# Shaping an antibody Fv against rubredoxin

The target, a rubredoxin from Gammaproteobacteria: MNTVVKEETSATTTADLGPRMQCSVCQWIYDPAKGEPMQDVAPGTPWSEVPDNFLCPECSLGKDVFEELASEQNE

The starting Fv: VH: EVKLVESGGGLVQPGGSLSLSCAASGFTFGDYHMTWVRQPPGKALEWLALILKAKLGDTTEYSASVKGRFTISRDNSQSILYLQMNALRAEDSATYYCTRNQEGYFALAYWGQGTTLTVSS VL: DIQMTQSPASLSVSVGETVTITCRATKNIYGALAWYQQKQGRSPQLLVYAADELADGVPSRFSGSGSGTQFSLRINSLQSEDFGNYYCQHQRNLPLTFGGGTKLEIK

The target site comprises loop residues Val25, Cys26, Asp52 to Leu55 and Glu58 to Gly62, plus helical Lys63 to Val65. Numbering is sequential along each chain. All structures and binding outcomes here are computed, not measured. Each step alters the incumbent, the best design so far.

## Heavy-chain CDR2 and the light-chain loops

What do heavy-chain L52Q and light-chain Y30H do?

Predicted binding is greatly reduced. Originally, heavy-chain Leu52 rests against target Val25 and Cys26, and light-chain Tyr30 against target Asp52. The variant cannot be placed reliably, so contacts offer no explanation.

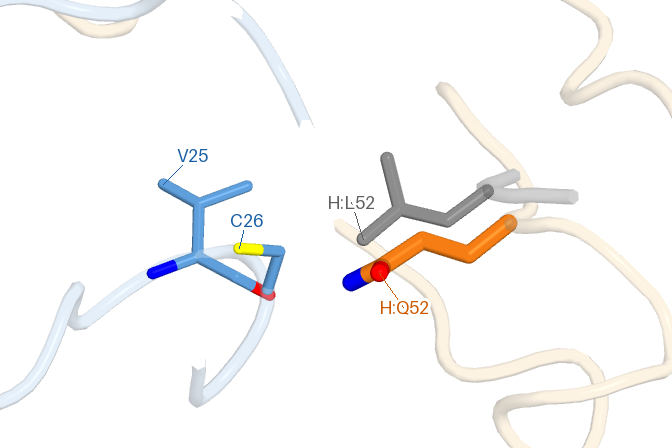
Heavy-chain L52Q overlaid on the earlier pose, with the old side chain gray, the new orange, and target Val25 and Cys26 blue. Here and below, any dashes link polar atoms that lie close in one sampled model; a bond that most other predictions lack is treated as absent in the text.

How about light-chain A32S and R92W?

Predicted affinity rises sharply, making this the incumbent. Trp92 gives up arginine's salt bridge to target Asp64 and hydrogen bond to the Asp52 backbone. It hydrogen-bonds to Asp64, keeps the backbone bond to Gly62 and adds packing against Asn53 and Leu55. The broad ring plausibly buries more surface, though Ser32, grazing target Leu55, may contribute.

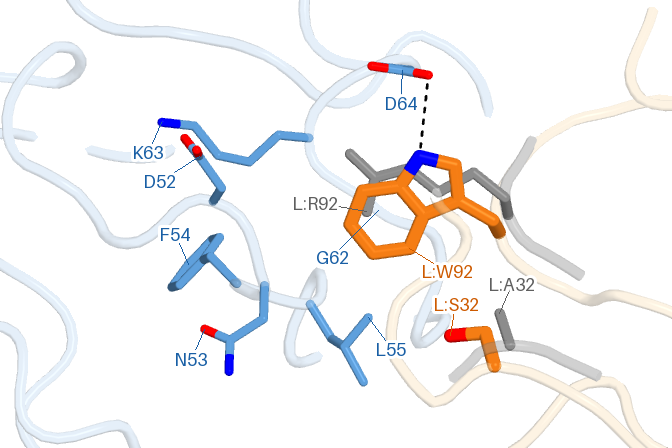
Light-chain R92W and A32S near target Asp52, Leu55, Gly62 and Asp64.

What follows from light-chain N93S and L96K?

The variant is predicted to bind far worse. The shorter Ser93 loses asparagine's hydrogen bond to target Asp64. Lys96, like leucine, only brushes target Leu61, perhaps stranding a charge in nonpolar surroundings.

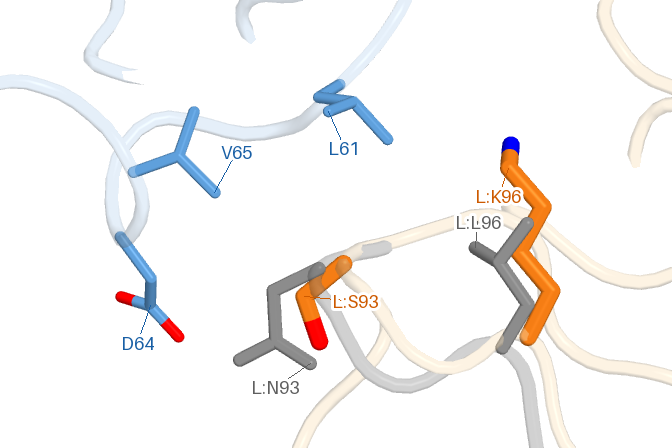
Light-chain N93S and L96K beside target Leu61, Asp64 and Val65.

## The CDR3 loops and their neighbours

How do heavy-chain F106E and light-chain W92E fare?

Predicted affinity falls steeply. Glu106 keeps phenylalanine's contact with target Leu61 but trades Cys59 for Ser60, while Glu92 loses target Asn53 and Leu55. New hydrogen bonds to the target backbone apparently cannot repay putting acids against an already acidic site.

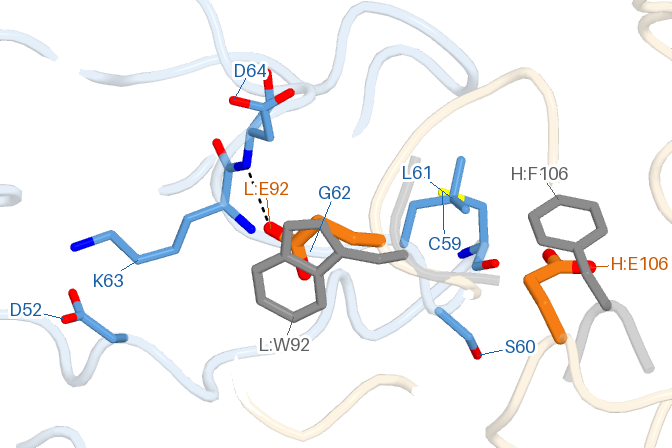
Light-chain W92E and heavy-chain F106E with target Cys59, Leu61 and Asp64.

What happens with light-chain S32N and W92R?

Predicted binding is much reduced. Arginine regains its salt bridge to target Asp64 but lacks tryptophan's packing against Asn53 and Leu55, suggesting that packing matters more. Asn32, like serine, only skims target Leu55.

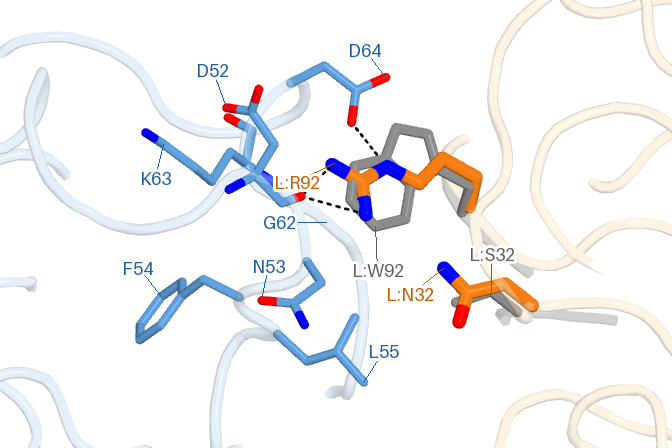
Light-chain W92R and S32N near target Asn53, Leu55 and Asp64.

And light-chain K27Q with N93S?

Predicted affinity falls. Both changes affect target Asp64: the Lys27 salt bridge becomes a hydrogen bond, and the Asn93 hydrogen bond disappears. Heavy-chain Leu56 also loses target Cys26, so no single loss can be blamed.

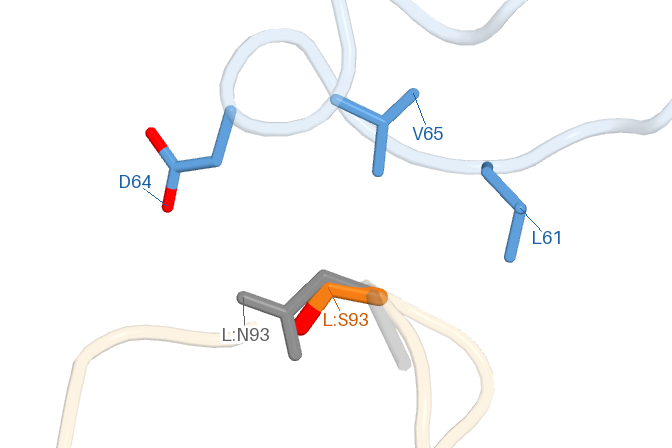
Light-chain N93S beside target Leu61, Asp64 and Val65.

What comes of heavy-chain F106M and light-chain Q91V?

Predicted binding is improved, and both changes carry forward. Met106 meets target Cys59 and Leu61 as phenylalanine does, and Val91, like glutamine, hardly reaches target Ser60 and Leu61. These contacts leave the gain unexplained, though flexible methionine might fit more closely.

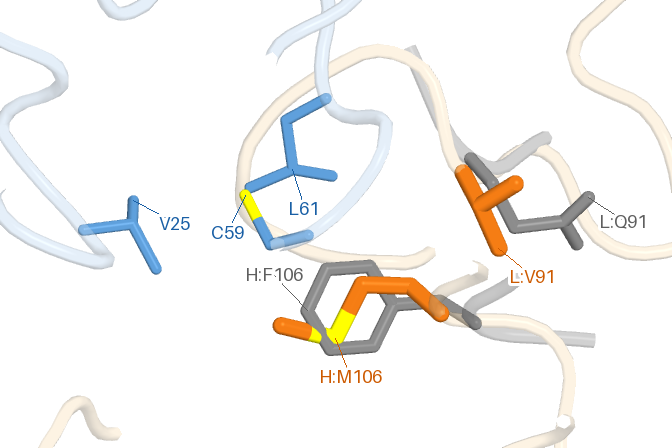
Heavy-chain F106M and light-chain Q91V with target Val25, Cys59 and Leu61.

Where do heavy-chain L56P and light-chain W92R lead?

This pair is predicted to bind much worse. Pro56 loses leucine's contact with target Cys26, and heavy-chain Lys55 loses its salt bridge to target Glu58, perhaps because proline reshapes the loop. Arg92 again forfeits tryptophan's wider packing.

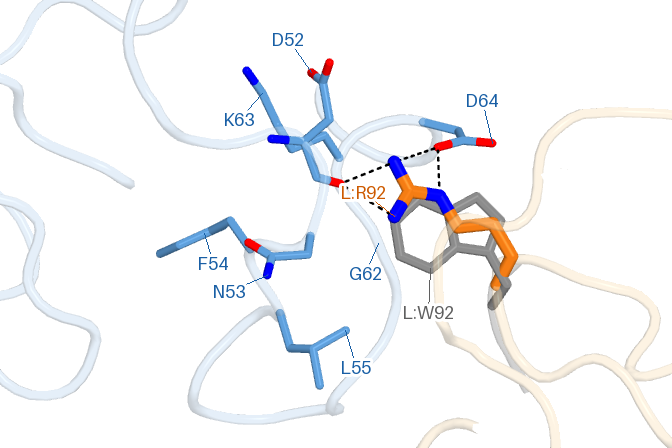
Light-chain W92R near target Asp52, Leu55 and Asp64.

What about heavy-chain M106F and light-chain Y30H?

Predicted binding is reduced. Heavy-chain position 106 still meets target Cys59 and Leu61, and light-chain position 30 still meets target Asp52 and Asn53. A salt bridge from heavy-chain Lys53 to target Glu58 disappears, but the cause of the decline is unclear.

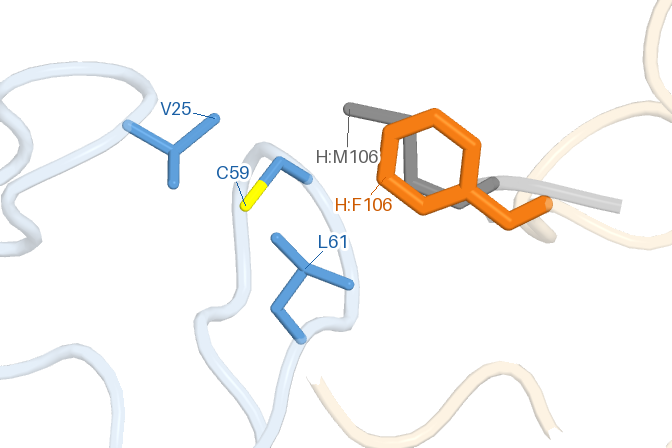
Heavy-chain M106F beside target Val25, Cys59 and Leu61.

How do light-chain S32A and W92Y compare with the incumbent?

Predicted affinity falls markedly. Tyr92 still lies against target Gly62 and Asp64, but loses Asn53, Leu55 and the Asp64 hydrogen bond. Ala32 drops serine's faint contact with target Leu55. An aromatic ring alone seems insufficient.

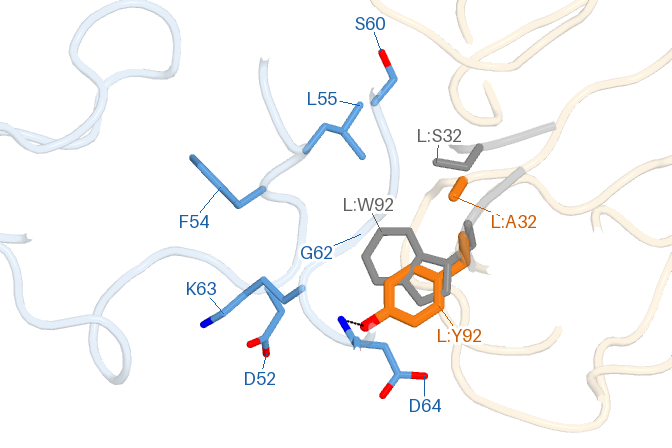
Light-chain W92Y and S32A with target Leu55, Gly62 and Asp64.

## Around target Cys26, Leu55 and Glu58

What is the effect of heavy-chain L52Y and light-chain S32R?

Predicted binding is strongly reduced, although Arg32 gains packing against target Asn53 and Leu55 and a hydrogen bond to the Asn53 backbone. Tyr52 exchanges target Cys26 for Cys59, which heavy-chain Met106 leaves for target Ser60. The larger side chains may crowd the interface.

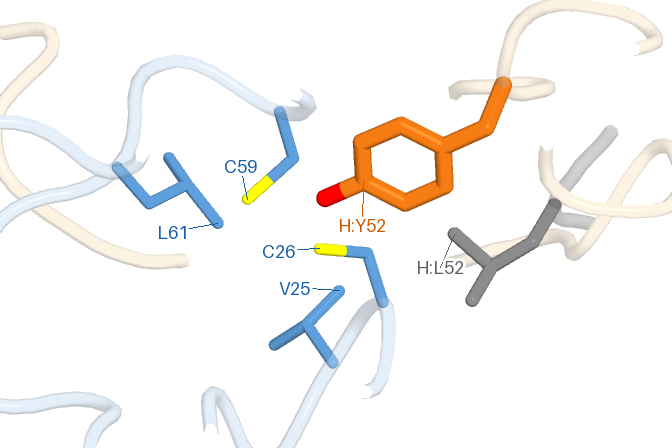
Heavy-chain L52Y near target Val25, Cys26 and Cys59.

What do heavy-chain K55S and light-chain Y30Q bring?

The design is predicted to bind better and becomes the incumbent. Ser55 gives up the salt bridge to target Glu58, Gln30 keeps tyrosine's contacts with target Asp52 and Asn53, and light-chain Trp92 loses target Asn53. None of this explains the gain, though heavy-chain Lys53, also paired with Glu58, may make Lys55 dispensable.

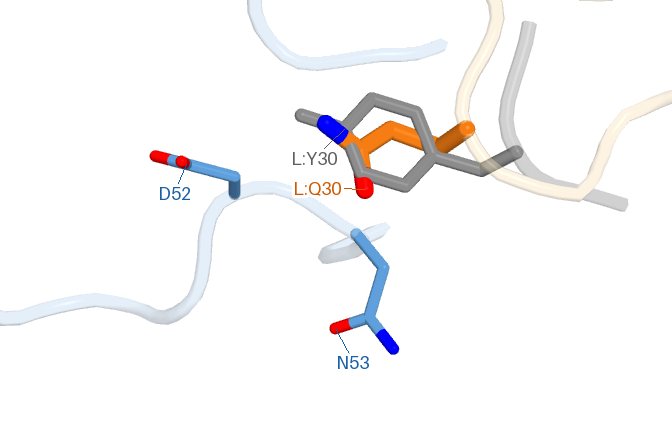
Light-chain Y30Q beside target Asp52 and Asn53.

How does heavy-chain Y105N do with light-chain W92L?

Predicted affinity falls a long way. Both positions lose their packing against target Leu55. Leu92 retains only the backbone bond to target Gly62, and Asn105 gains one to target Glu58, apparently a poor exchange for covering a hydrophobic side chain.

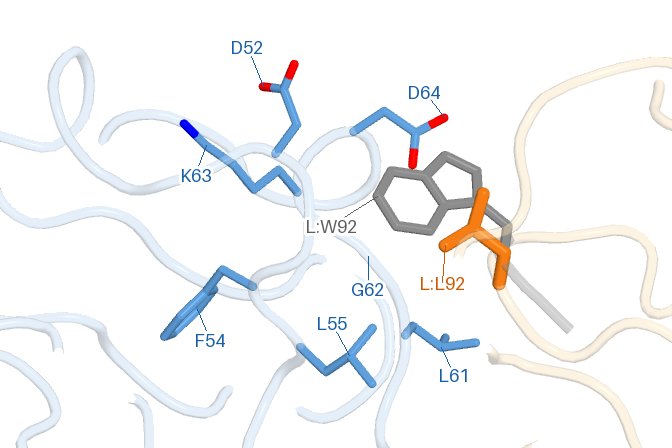
Light-chain W92L with target Leu55, Gly62 and Asp64.

And light-chain V91Q with W92E?

This variant is predicted to bind worse. Gln91 stays on the fringe of the interface, while Glu92 hydrogen-bonds to the backbone of target Lys63 and Asp64 but loses Leu55. Polar contacts again seem not to replace the ring.

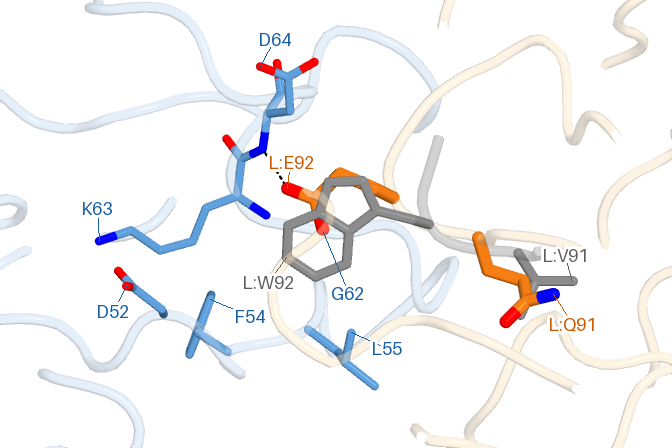
Light-chain W92E and V91Q near target Leu55, Lys63 and Asp64.

What results from heavy-chain L56E and light-chain W92Y?

Predicted binding is severely reduced. Where Leu56 sits against target Cys26 and Glu58, Glu56 brings a like charge near Glu58, probably repelling it. Tyr92 again misses target Leu55 and the Asp64 hydrogen bond.

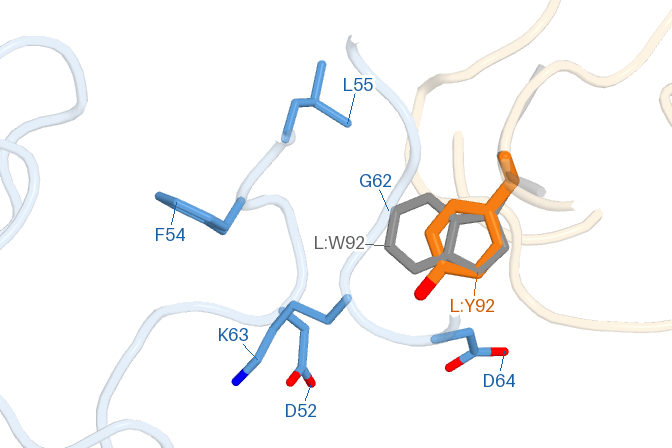
Light-chain W92Y beside target Leu55, Gly62 and Asp64.

## The whole interface

The best design overall: VH: EVKLVESGGGLVQPGGSLSLSCAASGFTFGDYHMTWVRQPPGKALEWLALILKASLGDTTEYSASVKGRFTISRDNSQSILYLQMNALRAEDSATYYCTRNQEGYMALAYWGQGTTLTVSS VL: DIQMTQSPASLSVSVGETVTITCRATKNIQGSLAWYQQKQGRSPQLLVYAADELADGVPSRFSGSGSGTQFSLRINSLQSEDFGNYYCQHVWNLPLTFGGGTKLEIK

It carries heavy-chain K55S and F106M with light-chain Y30Q, A32S, Q91V and R92W, and is predicted to bind far better than the starting Fv.

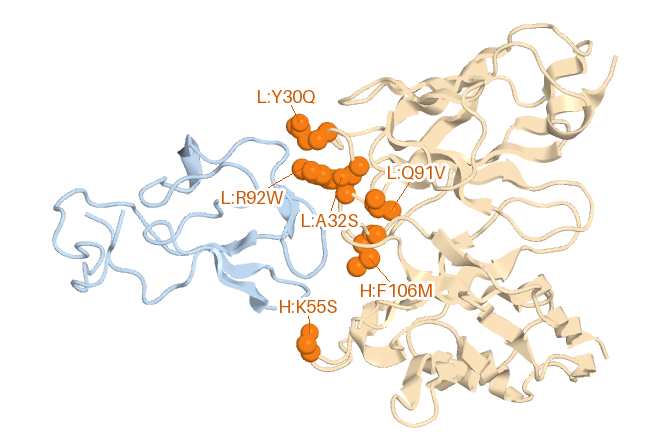
The final complex, with the target pale blue, the binder pale orange and side chains that differ from the start as orange spheres.

Because changes come in pairs, individual preferences are inferences. The predictions most consistently favor tryptophan at light-chain 92, spanning target Leu55, Gly62 and Asp64. Nearby they favor light-chain Ser32, Gln30 and Val91, with Lys27 and Asn93 retained.

On the heavy chain, they favor aliphatic Leu52 and Leu56 against target Cys26, aromatic Tyr105 against target Leu55, and flexible, nonpolar Met106 against target Cys59. Heavy-chain His33 and Lys53 supply polar contacts to target Glu58, and the heavy-chain Gly104 backbone bonds to target Ser60.

They disfavor designs that trade this packing for charge, particularly acids at heavy-chain 56 or 106 or light-chain 92. Proline at heavy-chain 56, lysine at light-chain 96 and extra bulk at heavy-chain 52 or light-chain 32 also appear only in designs predicted to bind far worse.